The surface this binder covers is a mostly helical face of a STAS domain-containing protein from Methanocorpusculum, where hydrophobic and charged side chains lie close together beside short loops. The binder is a nanobody, with three variable loops (CDR1, CDR2 and CDR3) on a supporting framework.

The target sequence is: MKISKTVTDSKLILELDGKLDTRSAPEFRRCAESSLDGISAITLNFAKLTYMSSVGLSIILTMKKKLGPAGTLHIINAHGLVREVFEISGFDDLLVKE

The starting nanobody is: QVQLQESGGGLVQPGGSLRLSCAASGSTFGVFIYGWYRQPPGKQREWVATISIFGIIDYADSVKGRFAISRDNAKNTVYLQMNDLKPEDTAVYYCNALKPGSDSWGQGTQVTVSS

Co-folded model of the target and the binder:
Amino acid sequence: MKISKTVTDSKLILELDGKLDTRSAPEFRRCAESSLDGISAITLNFAKLTYMSSVGLSIILTMKKKLGPAGTLHIINAHGLVREVFEISGFDDLLVKE
Amino acid sequence: QVQLQESGGGLVQPGGSLRLSCAASGSTFGVFIYGWYRQPPGKQREWVATISIFGIIDYADSVKGRFAISRDNAKNTVYLQMNDLKPEDTAVYYCNALKPGSDSWGQGTQVTVSS
Repeated sequence: MKISKTVTDSKLILELDGKLDTRSAPEFRRCAESSLDGISAITLNFAKLTYMSSVGLSIILTMKKKLGPAGTLHIINAHGLVREVFEISGFDDLLVKE
Repeated sequence: QVQLQESGGGLVQPGGSLRLSCAASGSTFGVFIYGWYRQPPGKQREWVATISIFGIIDYADSVKGRFAISRDNAKNTVYLQMNDLKPEDTAVYYCNALKPGSDSWGQGTQVTVSS
């Protein structure tokens, strides 16, 4: 899995390319952990993400909780099976309307 | 709904230890993440630690190595073991539980670290 990072002021944008599964989840977690200092808003761009496991969802929710009540996390361009994971789990409120 | 009740706060000297408990009741099936937050005097509520349903544990840098979050599934209880306490750890500590459709908070327990 390939991760592209952009930081502007307190905003973090991550683009995930490939699959977010048990094998790739540790890499994503480390990237998120190293990137959150000074961040108040996160955008996850899933345009190139083709698969996401429930472990991946747990990491995303943990990122959101780390920001605290005042922080924001949104997901853009979720599609196919990845979008279905959010809908089935009930966390589709994280998805920006596409 | 998930109901959360914190306990174990109190007054402790610097270097001391406390164990916070968070008893969860109600519809606890489907909770994805339990967390501890704290609100120091005059400051915003800040994240301390989380434990996910998959056992992923994370800590704020300021408490890493001193605090340990754990979970007892049989008791529906989440713990925060706080060691080597410092005056800056003084805060109201809140338990949090996140599941689909519900982001639940306890009422808090006061921890005061003072000589």

Residues are numbered sequentially along each chain, rather than by an antibody scheme. Each design makes one or two replacements in the baseline, the best binder up to that point. All structures and binding effects here are computed estimates that experiments would have to confirm.

Which is predicted to bind more tightly, I56N+L98A or the baseline? The binder's Ile56, in CDR2, grazes the target's Arg29, Val55 and Ser58, while Leu98, in CDR3, rests against the target's Leu61 and Phe91. The baseline does. The variant has no reliable pose. Alanine probably leaves a hydrophobic gap at position 98, though the two replacements cannot be judged separately.

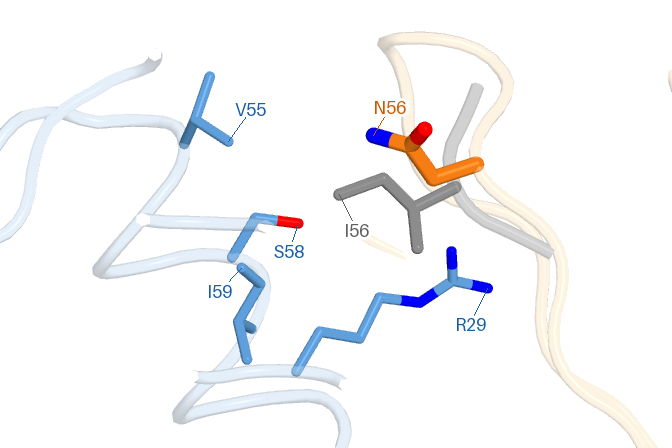
I56N is overlaid on the baseline pose near Arg29, Val55, Ser58 and Ile59, with the old side chain gray, the new one orange and target residues blue. These views use one predicted model apiece and draw its polar contacts as dashes; a bond that most other predictions lack is treated as absent in the text.

Does S52D+L98F make a better or a worse binder? Ser52, in CDR2, only brushes the target's Ser58, and Leu98 sits on Leu61 and Phe91. A worse one, by prediction, with no dependable placement on the target. A rigid phenyl ring may fit poorly in leucine's space, but this pair does not reveal which replacement is responsible.

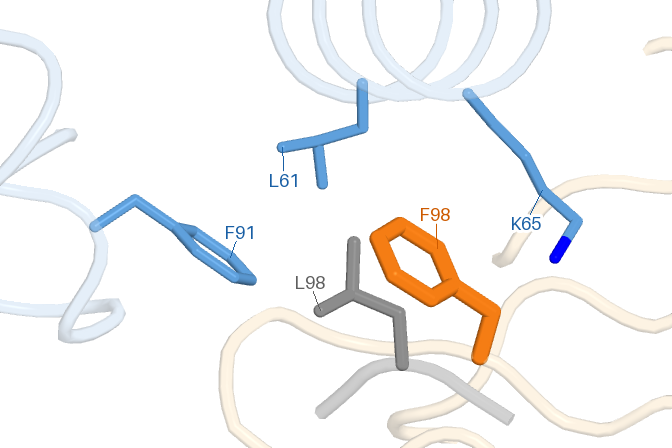
L98F is shown with the target's Leu61, Lys65 and Phe91.

Is N96Y bad news for binding? Asn96, in CDR3, makes a hydrogen bond to the target's Lys65. Yes, predicted binding falls, and the pose becomes uncertain. Tyrosine can also form hydrogen bonds, but its hydroxyl lies much farther from the backbone and may overshoot the lysine.

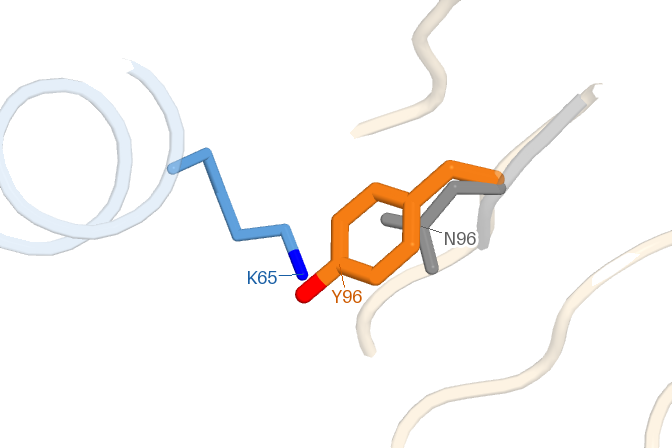
N96Y is overlaid on the baseline pose beside the target's Lys65.

What does G101K do to the interaction? Gly101, in CDR3, has no consistent contact with the target. The replacement is predicted to tighten it. Lys101 forms a salt bridge with the target's Asp92, so the likely gain is a new charge pair from a previously idle position. G101K becomes the baseline.

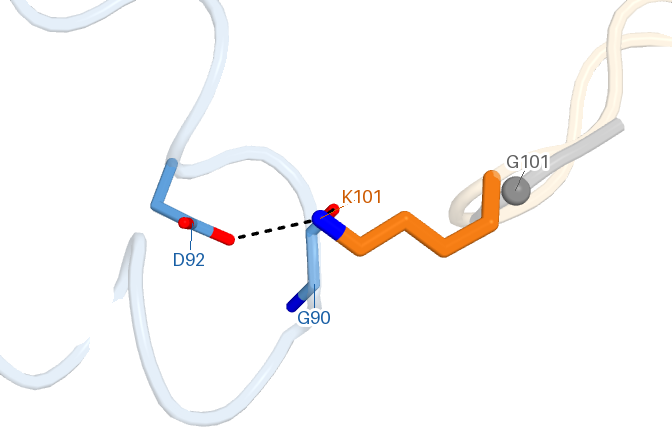
G101K is shown with the target's Gly90 and Asp92.

Does N96E weaken binding? It replaces the binder's asparagine that hydrogen-bonds to the target's Lys65. Yes, the predicted loss is large, and no convincing pose emerges. An acid beside a lysine sounds attractive, but the binder's Asp103 already pairs with Lys65. A second, longer acid may crowd the site or be costly to bury.

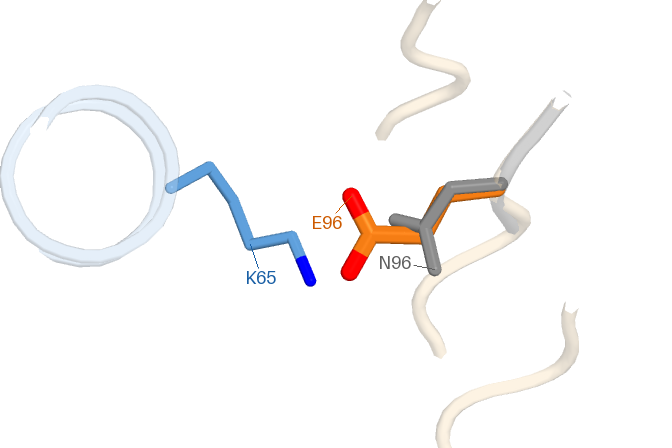
N96E is overlaid on the baseline pose next to the target's Lys65.

With F54M+P100W, does the binder hold on any differently? Its Phe54, in CDR2, lies against the target's Ser54, Val55 and Ser58, and its Pro100, in CDR3, against Ser89, Gly90 and Phe91. Yes, it is expected to hold on far less well, and its placement is unclear. Methionine gives up a flat ring, while tryptophan adds bulk and removes proline's restraint on the loop. Either could be costly.

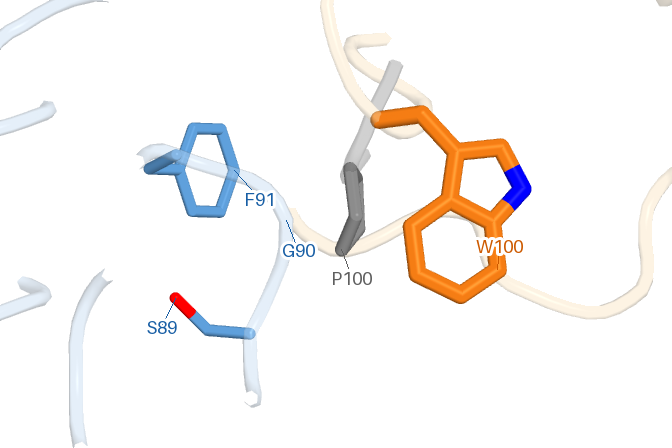
P100W is shown with the target's Ser89, Gly90 and Phe91.

Which should bind more tightly, I56R+K101R or the baseline? Here the binder's Ile56 leans on the target's Arg29, and Lys101 pairs with Asp92. The prediction favors the baseline. Arg101 keeps its salt bridge, and Arg56 gains one with the target's Glu33, but also puts positive charge beside Arg29. The binder's Ile57 loses its backbone hydrogen bond to Arg29, Asp58 loses its salt bridge to the same residue, and Phe54 leaves the target's Val55. This suggests that Arg56 disturbs more than it adds, although it is not tested alone.

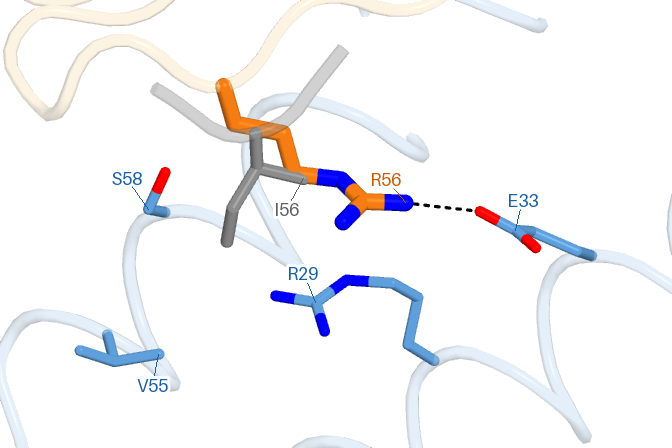
I56R is shown with the target's Arg29, Glu33, Val55 and Ser58.

Is I33Y+D58K a better or a worse binder? Ile33, in CDR1, nestles against the target's Leu61, Thr62 and Lys65. Asp58, in CDR2, forms salt bridges with the target's Arg29 and Lys66, despite lying near Glu33. It is predicted to be far worse, with no trustworthy pose. The charge reversal would place a lysine between two positive residues, and tyrosine may be too big for position 33. Both could contribute.

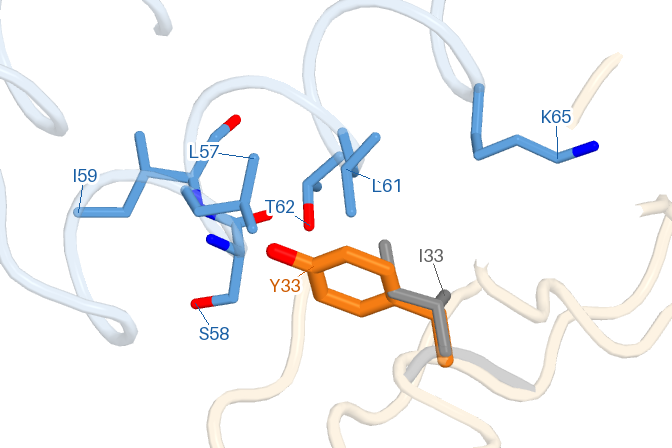
I33Y is overlaid on the baseline pose among target residues including Leu61, Thr62 and Lys65.

Is N96W bad news for the binder? Again the starting point is Asn96 and its hydrogen bond to the target's Lys65. Yes, very bad news in the prediction, which finds no settled way to dock it. Tyrosine, glutamate and tryptophan differ in chemistry but are all larger than asparagine, so limited room is a plausible common explanation.

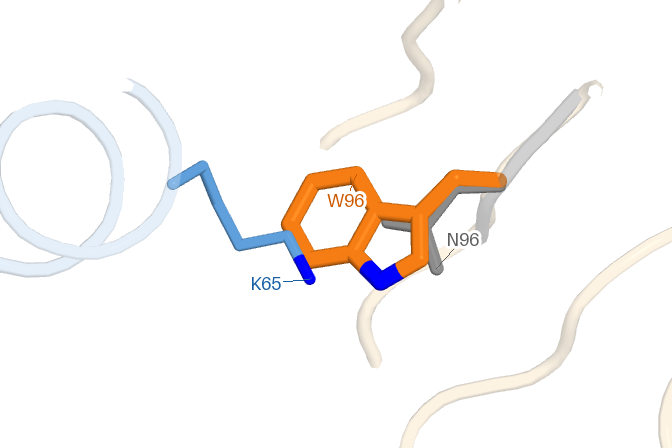
N96W is overlaid on the baseline pose near the target's Lys65.

What does T50P do to the interaction? Thr50, at the start of CDR2, makes only glancing contact with the target's Thr62 and Lys65. It is predicted to loosen it, leaving the pose in doubt. Such light contacts hardly explain the loss. More likely, proline, which lacks a backbone NH, disturbs the strand supporting the loop.

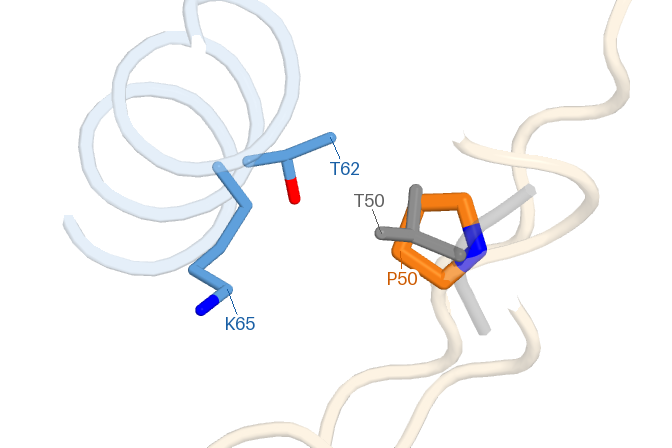
T50P is shown with the target's Thr62 and Lys65.

Does K101L weaken binding? The binder's Lys101 currently makes the salt bridge to the target's Asp92. Yes, computed binding is weaker. Leu101 merely skims the target's Gly90, and in this baseline a hydrophobic side chain apparently offers little to make up for the charge pair.

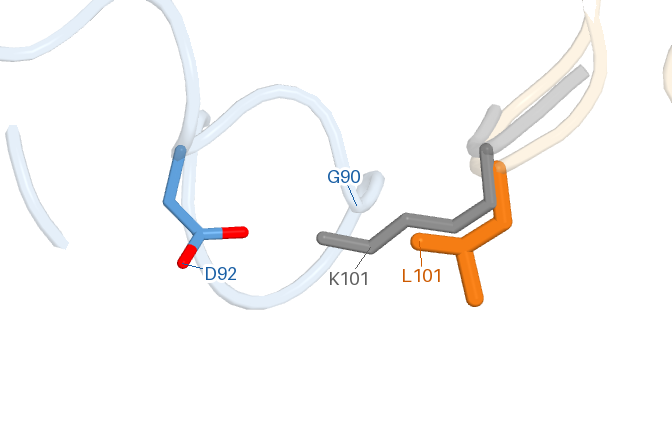
K101L is shown with the target's Gly90 and Asp92.

Does L98N change the binder's hold? Leu98 fits against the target's Leu61, Lys65 and Phe91. Yes, the predicted hold is much weaker, and no pose stands out as credible. Asparagine is close to leucine in size but polar, a poor match for these greasy neighbors. Together with the alanine and phenylalanine pairs, this suggests that both shape and hydrophobicity matter here.

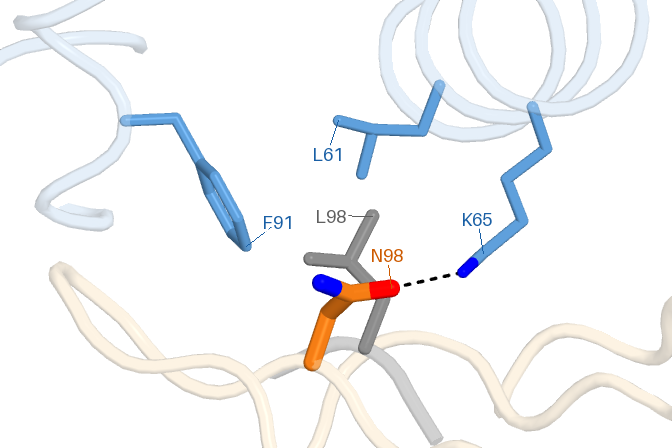
L98N is shown with the target's Leu61, Lys65 and Phe91.

Which is expected to bind more tightly, V31I+S52D or the baseline? Neither Val31, in CDR1, nor Ser52 has a steady target contact in this baseline. The variant wins by a wide predicted margin. Asp52 makes a hydrogen bond to the target's Ser58, while Ile31 still has no lasting contact, and the binder's Ile57 loses its backbone bond to Arg29. The new bond may help, but Ile31 could also shape its loop, so neither earns sole credit. S52D also appeared in a losing design with L98F, a reminder that a pair's result need not apply to each member. V31I+S52D is carried forward.

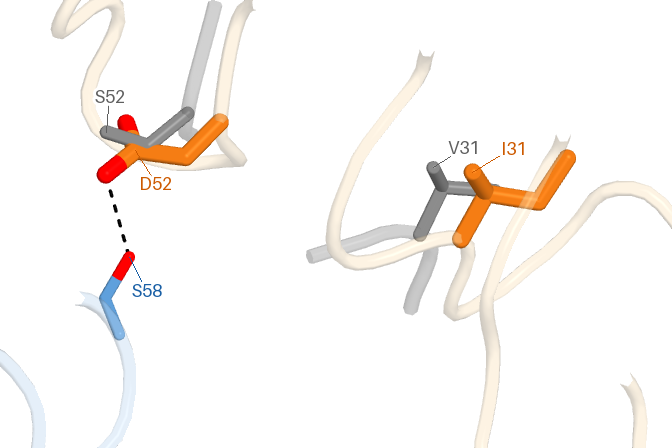
V31I+S52D is shown with the target's Ser58.

Does F32W make a better or a worse binder? Phe32, in CDR1, covers the target's Leu57, Ser58, Leu61 and Phe91. A much better one, according to the prediction. Trp32 keeps all those partners and also reaches the target's Ser54. Its broader ring probably covers this largely hydrophobic patch more completely. F32W joins the baseline.

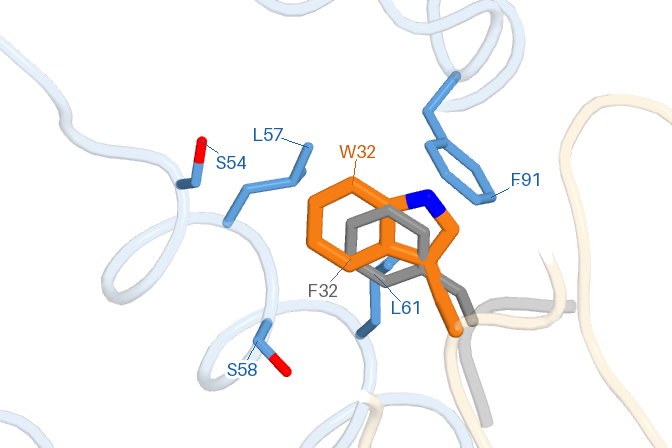
F32W is shown with the target's Ser54, Leu57, Ser58, Leu61 and Phe91.

Is I33W bad news for binding? Next door to Trp32, the binder's Ile33 touches the target's Leu61, Thr62 and Lys65. Yes, predicted binding drops sharply. Trp33 touches the same residues, so the contacts alone do not explain it. A large ring may strain a space suited to isoleucine, which would also fit the earlier design containing I33Y.

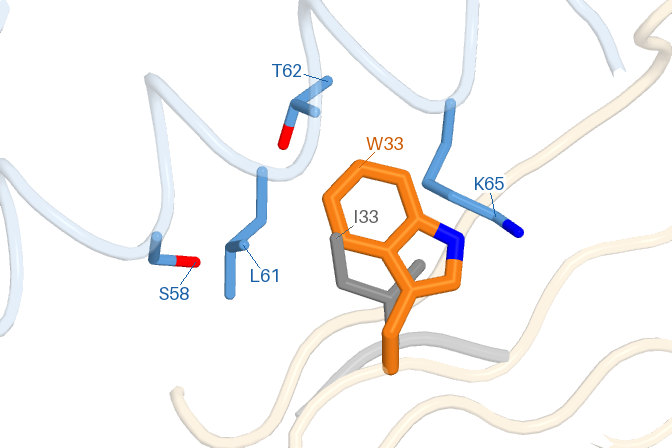
I33W is shown with the target's Ser58, Leu61, Thr62 and Lys65.

What does I56E do to the interaction? The binder's Ile56 now has only fleeting contact with the target's Arg29. Nothing notable: the modelled interaction holds. Glu56 likewise just grazes Arg29 and forms no salt bridge, so having an opposite charge nearby seems insufficient. The baseline keeps Ile56.

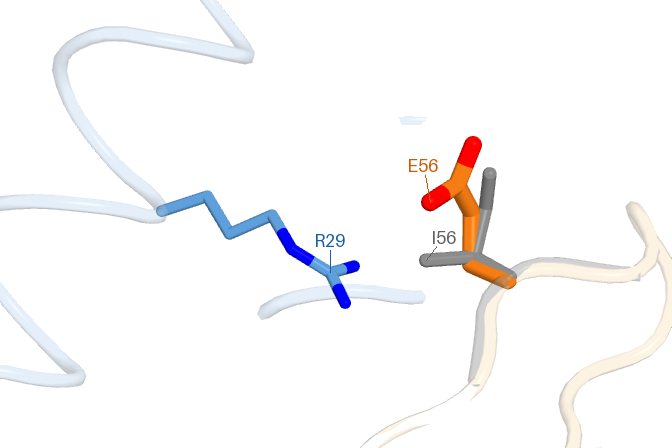
I56E is shown with the target's Arg29.

Does T28V+K101G weaken binding? Thr28, in CDR1, has no regular target contact, while Lys101 lies on the target's Gly90 and pairs with Asp92. No, predicted binding looks about the same. Val28 makes no steady contact either, and Gly101 only brushes Gly90, so the salt bridge disappears without an evident cost. It may matter less now that other contacts have been added, or Val28 may compensate indirectly. The baseline stays as it is.

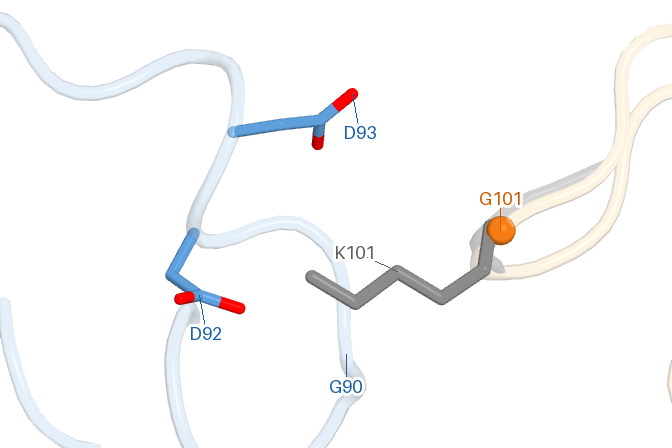
K101G is shown with the target's Gly90, Asp92 and Asp93.

The best design overall is V31I+F32W+S52D+G101K. It is predicted to bind far better than the starting nanobody, and its interface is modelled with confidence.

Its sequence is: QVQLQESGGGLVQPGGSLRLSCAASGSTFGIWIYGWYRQPPGKQREWVATIDIFGIIDYADSVKGRFAISRDNAKNTVYLQMNDLKPEDTAVYYCNALKPKSDSWGQGTQVTVSS

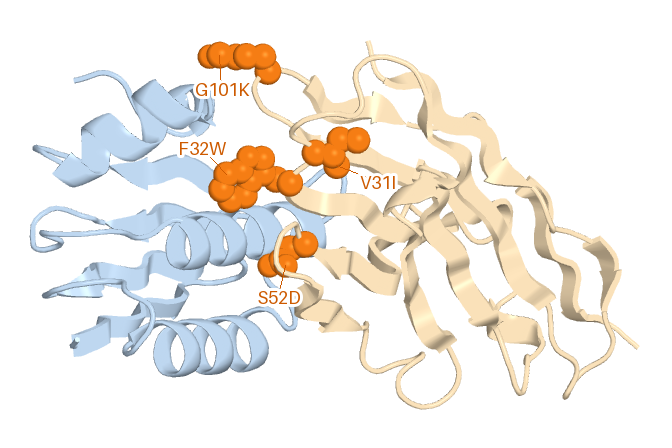
The final complex has the target in pale blue, the binder in pale orange and the side chains that differ from the start as orange spheres.

What the predictions favor against this target is, first, well-fitted hydrophobic cover for its Leu57, Leu61 and Phe91. That means a broad aromatic at binder position 32, where tryptophan beats phenylalanine, and medium aliphatic side chains at Ile33 and Leu98. The binder's Phe54 and Pro100 extend the packing and look worth keeping, though they were only replaced together.

Around that core, the predictions favor precisely placed polar groups. The target's Lys65 is met by the binder's compact Asn96 and acidic Asp103, with framework Tyr37 bonding to its backbone. The binder's Asp58 pairs with Arg29 and Lys66, and Ile57's backbone bond to Arg29 is present again in the final model. Asp52, best supported in combination with Ile31, bonds to the target's Ser58. A lysine at binder position 101 can reach Asp92, although its benefit appears to depend on the rest of the design.

The predictions argue against large rings at binder position 33, longer or bulkier side chains at 96, a polar residue at 98 and proline at 50. On the less certain evidence of paired replacements, they also discourage shrinking or enlarging Leu98, and putting positive charge at 56 or 58, close to the target's Arg29.